# Side-chain edits to a minibinder against a minor tail protein

The starting design was an 88-residue minibinder that rested several strands and loops against a minor tail protein. The target sequence used here may represent a single domain of that protein.

Target: MANELKYGDAVSLENGLSNWAGGFLDVTAGGPSGAAYAVQTASTAQRGGLSGTWKIASASPTPKPVGATVLSGDLVHLVNQFGNTSYLDVNGGPVAGSTGGKYGVYTSAAPNRAASTGEWFLFAETSSPQDGAIRTGDVVHILSNYSNANGGWLDISGGGAPSGGGLHTALTSYYSNRASGSGAWRFAPA

Starting design: RDAEVLDATLDGTLRVKATTNPGDPDEAPEFFIIADRDQISSADTPRTLTLTIRDADGKERTYTAEITPGPLIYYTLPVDDVLDELDA

Predicted starting complex, target first:
């Protein structure tokens, strides 16, 4: 009952790299043509201006309403709350030098910059009491629906922005866990 | 061993999404099958998966197995197990 993740909740996303030292999903300045912001992890969930705060919106053809429980296998948009808000999105190639990287990850002003680029499946590793609900603290893997669910798994590699507490650059990976927990995420109240 | 998913169906007709999580130093490669919660009346019911793949040599193969996606609404298959069964 308590701790179920709900559509419309304001959340942070913590990365599991090296026993949960990967940082918190965050936007920063930058990105290729058509992107709103570059995406990284940061050392704190509250780096500034809501750059580490996200809301979950349904990307289902039959959208789930605000307040509904988020279930494993749901198709969502992850909506960054900085500024005029923007949507997590695959775009172009992954950060140079990444091993196992598939696509770059940025945000977009539109929910889908192009077909399904902003659509993500959430898959929990476990659900207790085994009802499929995603709860805060559950380990989750996040798969891009781009190219018919072949957009890769949200992951991190390399360094983040030198200023502002950036730790690692976001990308998608061919692997559900590119390295030492880097493909694992958990949600918490923002 | 690597392989690409070309097609996946449940119970002969229900087309589902699938992807390959290729091999890496830390994990064995797996096929990842995404069940459709709206089209599955019970996640505990076994379903017949038909998976069409292209192996590393470019050969198309068809694998069939019973799977039970469970309440998390997905199922994984080690790529090497699938290829070993097809090669047997």
């Amino acid at each position: 009952m308590a701790n179920e993740l709900k559509y419309g909740d304001a959340v942070s996303l913590e990365n599991g790299l090296s026993n949960w030292a990967g940082g918190f999903l965050d936007v920063t300045a930058g990105g290729p043509s058509g992107a709103a912001y570059a995406v990284q992890t940061a050392s704190t969930a509250q780096r500034g201006g809501l750059s580490g705060t996200w809301k979950i919106a349904s990307a289902s053809p039959t959208p789930k309403p605000v307040g509904a429980t988020v279930l494993s296998g749901d198709l969502v948009h992850l909506v960054n709350q900085f500024g005029n808000t923007s949507y997590l999105d695959v775009n172009g190639g992954p950060v140079a030098g990444s091993t196992g990287g598939k696509y770059g990850v940025y945000t977009s002003a539109a929910p889908n910059r192009a077909a399904s680029t902003g659509e993500w499946f959430l898959f929990a590793e476990t659900s207790s009491p085994q009802d499929g609900a995603i709860r805060t603290g559950d380990v989750v893997h996040i798969l891009s629906n781009y190219s018919n669910a072949n957009g890769g798994w949200l992951d991190i590699s390399g360094g983040g922005a030198p200023s502002g507490g950036g730790l690692h650059t976001a990308l998608t990976s061919y692997y559900s866990n590119r390295a030492s927990g880097s493909g694992a995420w958990r949600f918490a109240p923002a | 061993r690597d392989a690409e998913v070309l097609d996946a169906t449940l119970d002969g007709t229900l087309r589902v999404k699938a992807t390959t999580n290729p091999g890496d130093p830390d994990e064995a490669p797996e096929f990842f099958i995404i069940a459709d919660r709206d089209q599955i009346s019970s996640a505990d019911t076994p379903r017949t998966l038909t998976l069409t793949i292209r192996d590393a040599d470019g050969k198309e193969r068809t694998y069939t197995a019973e799977i039970t996606p469970g309440p998390l609404i997905y199922y994984t298959l080690p790529v090497d197990d699938v290829l070993d069964e097809l090669d047997a």

All structures and binding outcomes described here were computed by a model, and none was measured in an experiment.

The binder's strand residues F32, I34 and Y74 lay against an aromatic surface formed by target F121, F123 and W153. Binder R37 and the loop from P71 to I73 met the target around L71 to G73 and A124 to Q130. Elsewhere, binder K17, T19 and N21 hydrogen-bonded to target loops, and binder P22 leaned on target Y174 and Y175. Each variant was made from, and compared with, the best design so far, called the working design.

## 1. L72→Y

Swapping in L72→Y gave a much weaker predicted binder. The original loop leucine had nestled among target S72, A124, T126 and S127, with its backbone hydrogen-bonded to S72. With tyrosine there, the model could not place the binder reliably, so the new contacts were unknown. The larger, rigid ring may have been too bulky for this recess. The edit was discarded.

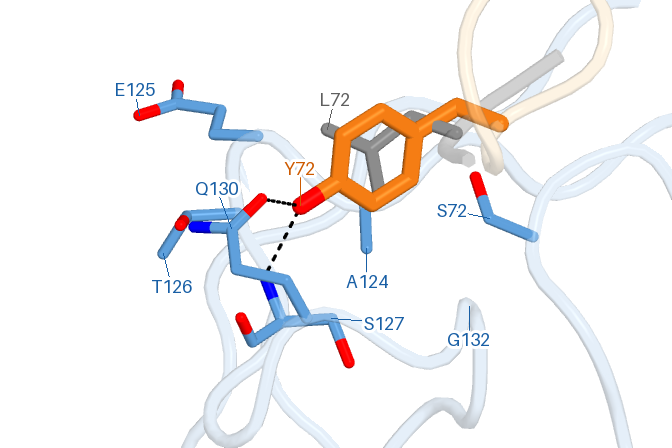
L72→Y near target S72, A124, T126 and S127, with the old side chain in gray, the new one in orange and target residues in blue. Each close-up shows one of several predicted models, with close polar atoms joined by dashes; some don't hold up in repeat predictions, and the text doesn't count them.

## 2. R37→M

The R37→M variant was predicted to associate with the target far less readily than the working design. From its loop, the arginine had lain against target L71 and hydrogen-bonded to the backbone of target S72, whereas the variant had no dependable binding mode. Methionine offers a long nonpolar chain but cannot donate that hydrogen bond, which may have contributed to the loss. Arginine was retained.

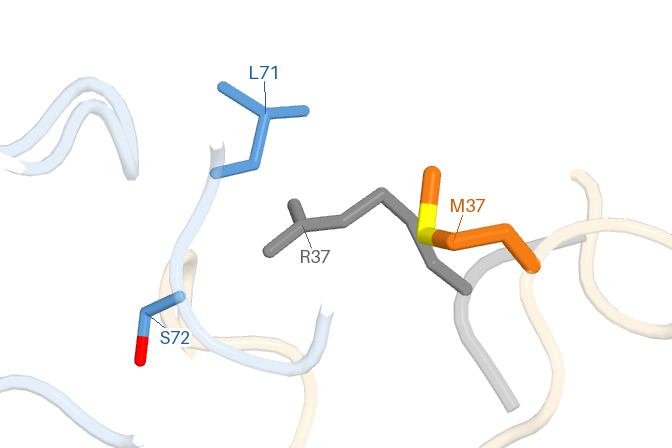
R37→M beside target L71 and S72.

## 3. I34→T

In terms of predicted binding, I34→T made the binder far inferior to the working design. The strand isoleucine had covered target F121 and F123, and without it the arrangement of the complex became uncertain. Threonine keeps the branched shape that suits a strand, but it is smaller and carries a hydroxyl, probably a poor match for two phenyl rings. The edit was not kept.

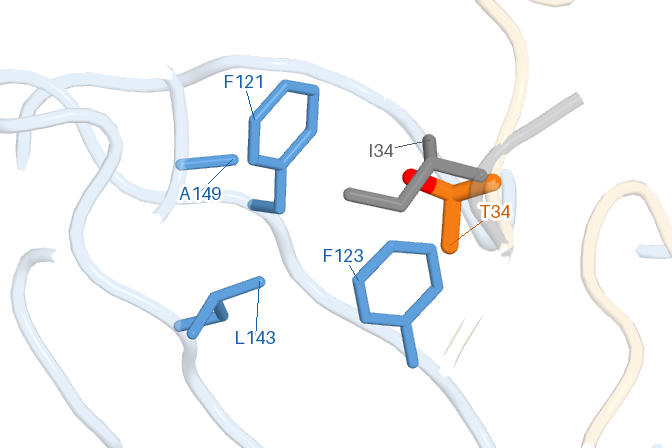
I34→T, with the variant laid onto the earlier design's pose, near target F121, F123, L143 and A149.

## 4. R37→K

The modelled interface for R37→K was much worse than that of the working design. Arginine's contacts with target L71 and S72 again gave way to an unreliable placement. Since lysine preserves the positive charge, charge alone appeared insufficient. Together with the methionine result, this suggested a need for arginine's reach or for its flat, hydrogen-donating guanidinium group. The working design was unchanged.

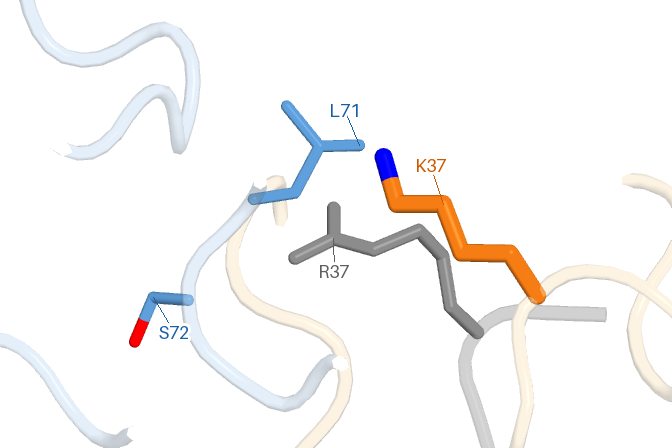
R37→K beside target L71 and S72.

## 5. T19→I

When the binder underwent T19→I, its complex was predicted to form far more readily. The strand threonine had hydrogen-bonded to target N150, whereas isoleucine settled against target L143, A149 and W153. Nearby, binder N21 gained contact with target W153, and binder G23 formed backbone-to-backbone hydrogen bonds with target S176 and N177.

The surroundings of this position were largely nonpolar, so covering them was plausibly worth more than the original hydrogen bond. Better seating of the neighbouring loop may have added to the gain. This variant became the working design.

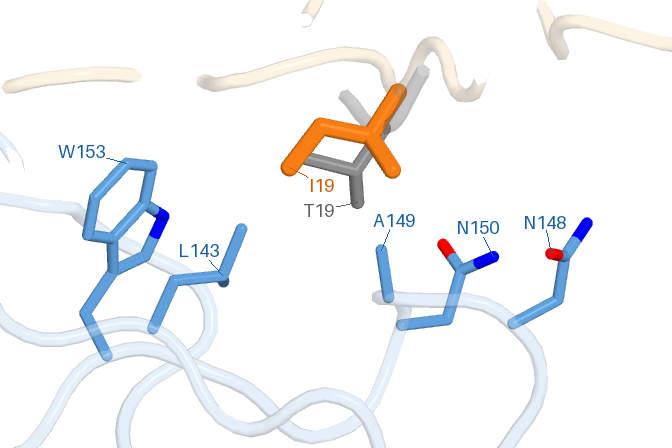
T19→I among target L143, A149, N150 and W153.

## 6. N21→T

With N21→T swapped in, predicted binding became stronger. The strand asparagine had touched target W153 and hydrogen-bonded to both the side chain and backbone of target S176. Threonine instead bonded to W153 and to the backbone of target Y174, while binder P22 gained a backbone-to-backbone bond with S176.

In exchange, binder I19 lost contact with target W153, binder P22 left target Y174, and binder D24 lost a hydrogen bond to target N177. The shorter side chain may have let the two backbones pair well enough to outweigh these losses. The edit was carried forward alongside T19→I.

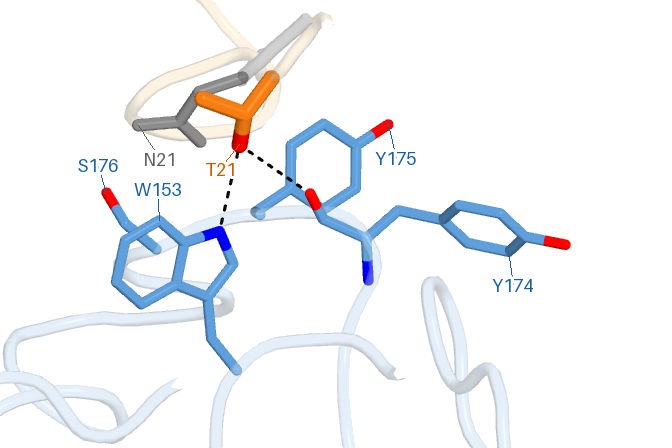
N21→T near target W153, Y174, Y175 and S176.

## 7. L72→I

The L72→I variant was expected to associate far less readily than the working design. Isoleucine kept the backbone hydrogen bond to target S72 and still touched S72 and T126, but it no longer reached target A124 or S127. Binder Y74 also lost its bond to the A124 backbone, and binder P71 lost contact with target D131.

Isoleucine matches leucine in size but branches closer to the backbone. Taken with the tyrosine result, this implied that the site selected for shape as well as nonpolar character. Leucine stayed.

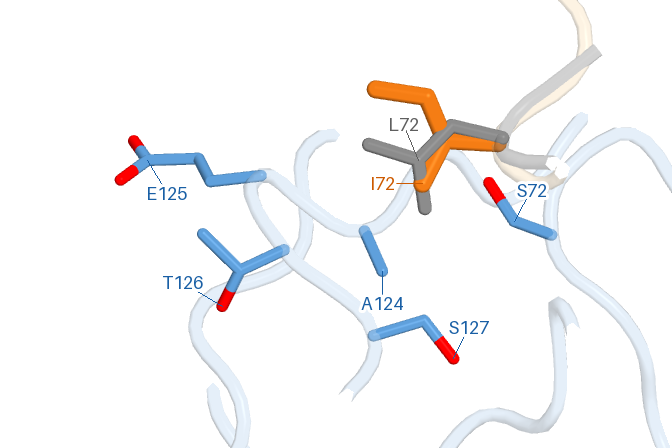
L72→I near target S72, A124, T126 and S127.

## 8. E27→Y

For binding the target, E27→Y was computed to be markedly inferior to the working design. The loop glutamate had made no consistent contact, and tyrosine reached target N177. Binder T21 and P22 also gained contacts with target Y175 and Y174, respectively. However, T21 lost its hydrogen bonds to target W153 and Y174, and P22 lost its backbone bond to target S176. The new ring seemed to gain its contact by shifting a well-placed segment, and the edit was dropped.

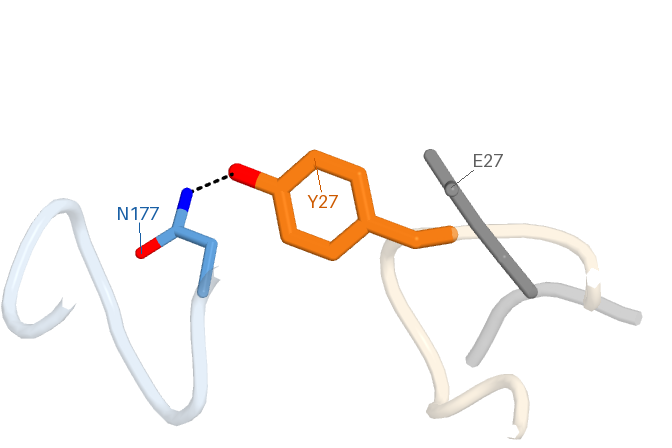
E27→Y beside target N177.

## 9. G23→D

The predicted interface for G23→D was far poorer than that of the working design. The loop glycine had bonded through its backbone to target S176 and N177, whereas aspartate only grazed target Y175. The hydrogen bonds from binder T21 and P22 to the target disappeared too, although P22 regained contact with target Y174. Glycine permits close approaches and backbone angles that other residues disfavor, and the pairing probably depended on one or both. Glycine was kept.

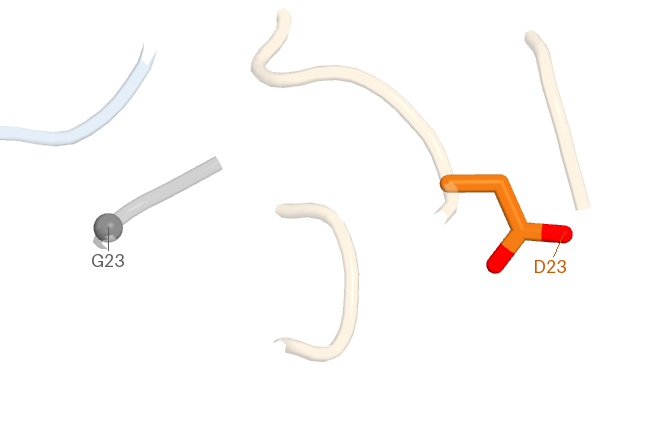
G23→D, with the old binder laid onto the new pose and no target residue close enough to be drawn.

## 10. D24→E

After D24→E, the complex was predicted to form about as readily as before. The loop aspartate had only brushed target Y175 and N177, while the longer glutamate lay against N177 and hydrogen-bonded to it. Such a bond may do little more than repay the cost of displacing water and ordering a flexible side chain. With no clear gain, the working design kept aspartate.

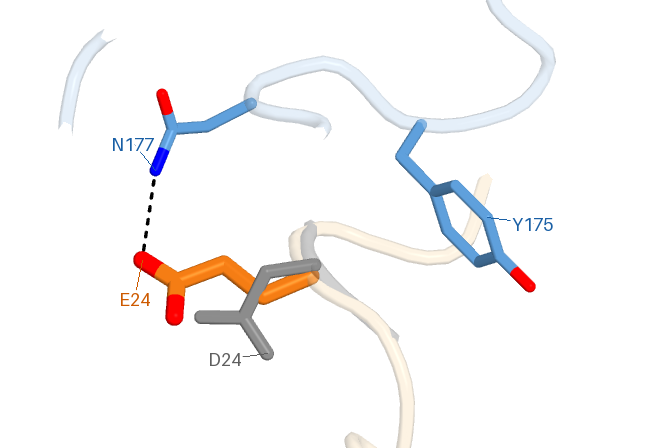
D24→E near target Y175 and N177.

## 11. D38→G

Introducing D38→G left a much weaker predicted binder. The loop aspartate had made only glancing contact with target S60, T62 and K64, and glycine made none that persisted. Binder P71 lost target D131 and binder L72 lost target S127, while binder P22 gained target Y174. The aspartate's own contacts hardly explained so large an effect, although glycine may have loosened the loop that held binder R37. The edit was rejected.

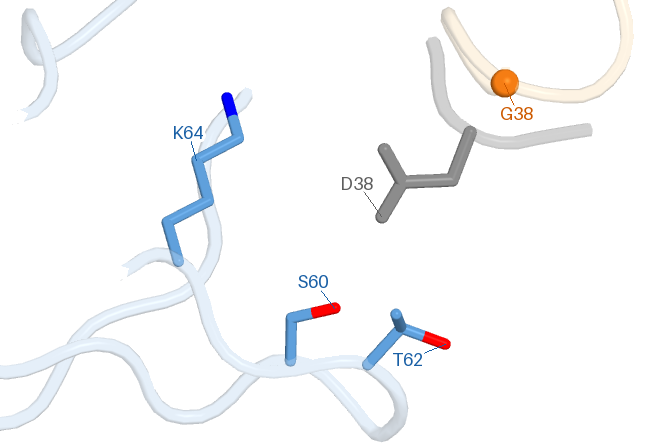
D38→G near target S60, T62 and K64.

## 12. T21→D

In the model, the T21→D variant associated far less readily than the working design. Threonine's hydrogen bonds to target W153 and Y174 were replaced by simple contact with W153 and bonds to target S176. Binder P22 and G23 each lost a backbone bond to S176, and P22 returned to Y174.

Aspartate's contacts resembled those of the earlier asparagine, yet it fell further behind threonine. Drawing a negative charge out of water beside an aromatic ring may have imposed an additional cost. Threonine remained.

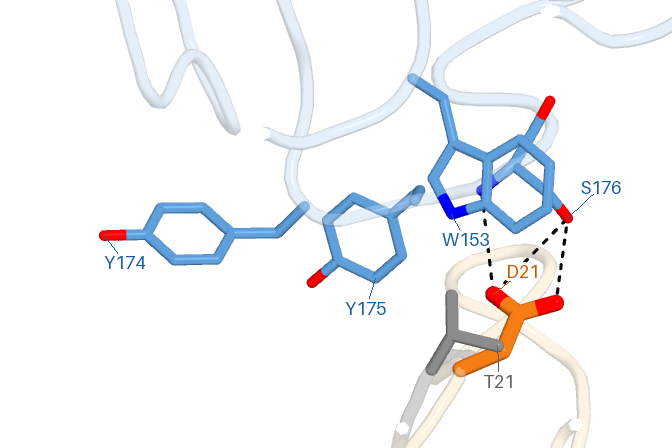
T21→D near target W153, Y174, Y175 and S176.

## 13. I19→V

I19→V made the binder inferior to the working design in predicted binding. Valine preserved the contacts with target A149 and N150 but, being one carbon smaller, did not reach target L143. The original threonine had also lacked this contact, which supported the inference that nonpolar reach toward L143 was part of isoleucine's advantage. Isoleucine was retained.

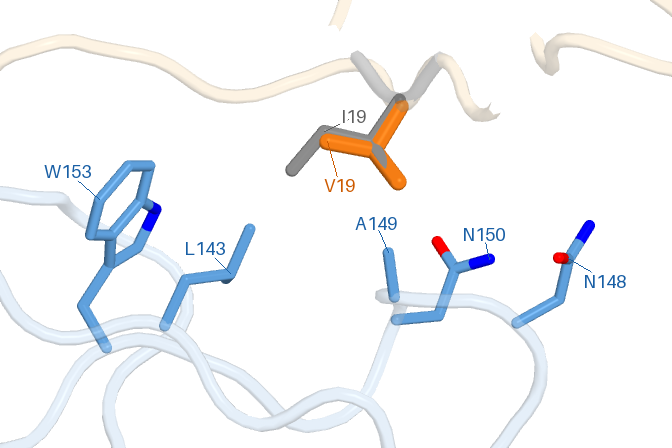
I19→V among target L143, A149, N150 and W153.

## 14. Y74→R

The computed interface for Y74→R was worse than that of the working design. The strand tyrosine had rested on target F123 while hydrogen-bonding to the backbone of target A124. Arginine did neither and bonded to the backbone of target E125, and binder P71 lost contact with target D131. The new bond apparently could not replace tyrosine's combination of aromatic and polar contact. The edit was set aside.

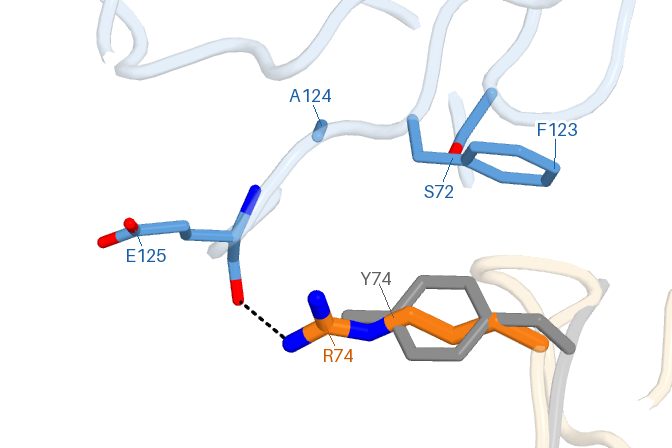
Y74→R near target S72, F123, A124 and E125.

## 15. D38→Y

Once the binder carried D38→Y, its complex was expected to form less readily. Despite its size, tyrosine found no lasting contact to replace aspartate's marginal ones with target S60, T62 and K64. The contacts again offered little explanation. Because both glycine and tyrosine fared worse, aspartate may have supported the loop's shape or been attracted to the positive charge of target K64. It stayed in the working design.

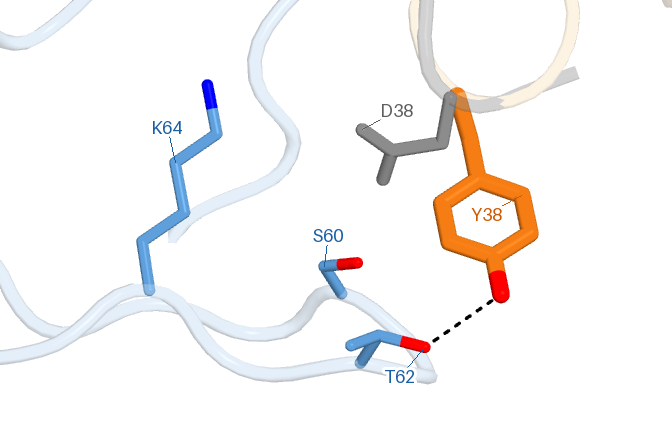
D38→Y near target S60, T62 and K64.

## 16. K17→T

Swapping in K17→T weakened predicted binding. The loop lysine had stretched across target F121 and A149 and hydrogen-bonded to target N148. Threonine merely skimmed N148 and A149, and a regained contact between binder P22 and target Y174 did not compensate. Lysine probably suited this site because it combines a long nonpolar stem with a polar tip. The edit was not adopted.

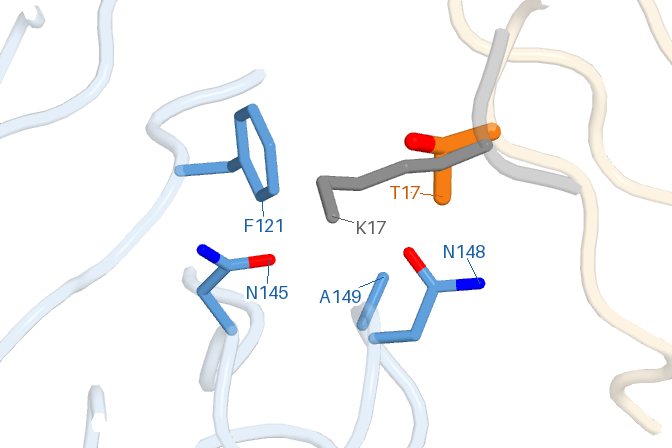
K17→T near target F121, N145, N148 and A149.

## The final design and the target's preferences

The best design overall was T19→I/N21→T. It was predicted to bind far better than the starting design, and its interface was modelled with confidence.

Final design: RDAEVLDATLDGTLRVKAITTPGDPDEAPEFFIIADRDQISSADTPRTLTLTIRDADGKERTYTAEITPGPLIYYTLPVDDVLDELDA

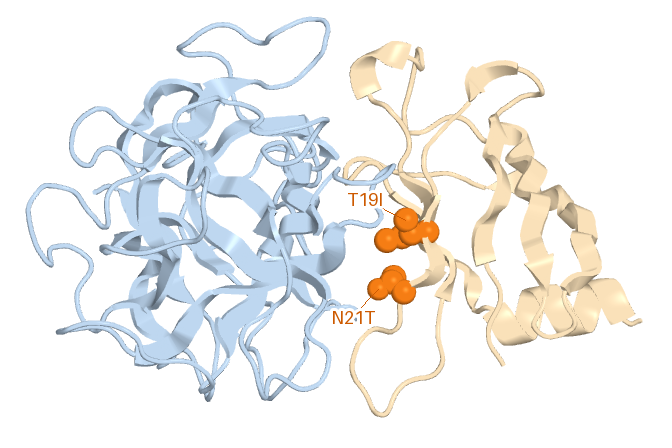
The whole final complex, with the target in pale blue, the binder in pale orange and the side chains of T19→I/N21→T as orange spheres.

The predictions favored nonpolar cover for target F121, F123, L143 and W153. Binder I19 and I34 supplied it better than the smaller residues tried, together with F32, which was never edited. Binder Y74 added an aromatic ring and a hydrogen bond to the target backbone. Against the target loops, the preferred binder residues were leucine at 72 for its shape, arginine at 37 for its reach and hydrogen bonding, and lysine at 17 for its long stem and polar tip. Aspartate was also preferred at 38, for less clear reasons.

Along target Y174 to N177, the predictions favored close backbone pairing, supported by the small hydroxyl-bearing side chain of binder T21 and by P22 and G23. They argued against aspartate at binder positions 21 or 23, and against a bulky ring at 27 that gained a contact at the expense of this pairing. They also discouraged treating similar residues as interchangeable, since lysine for arginine at 37 and isoleucine for leucine at 72 both caused large losses in predicted binding.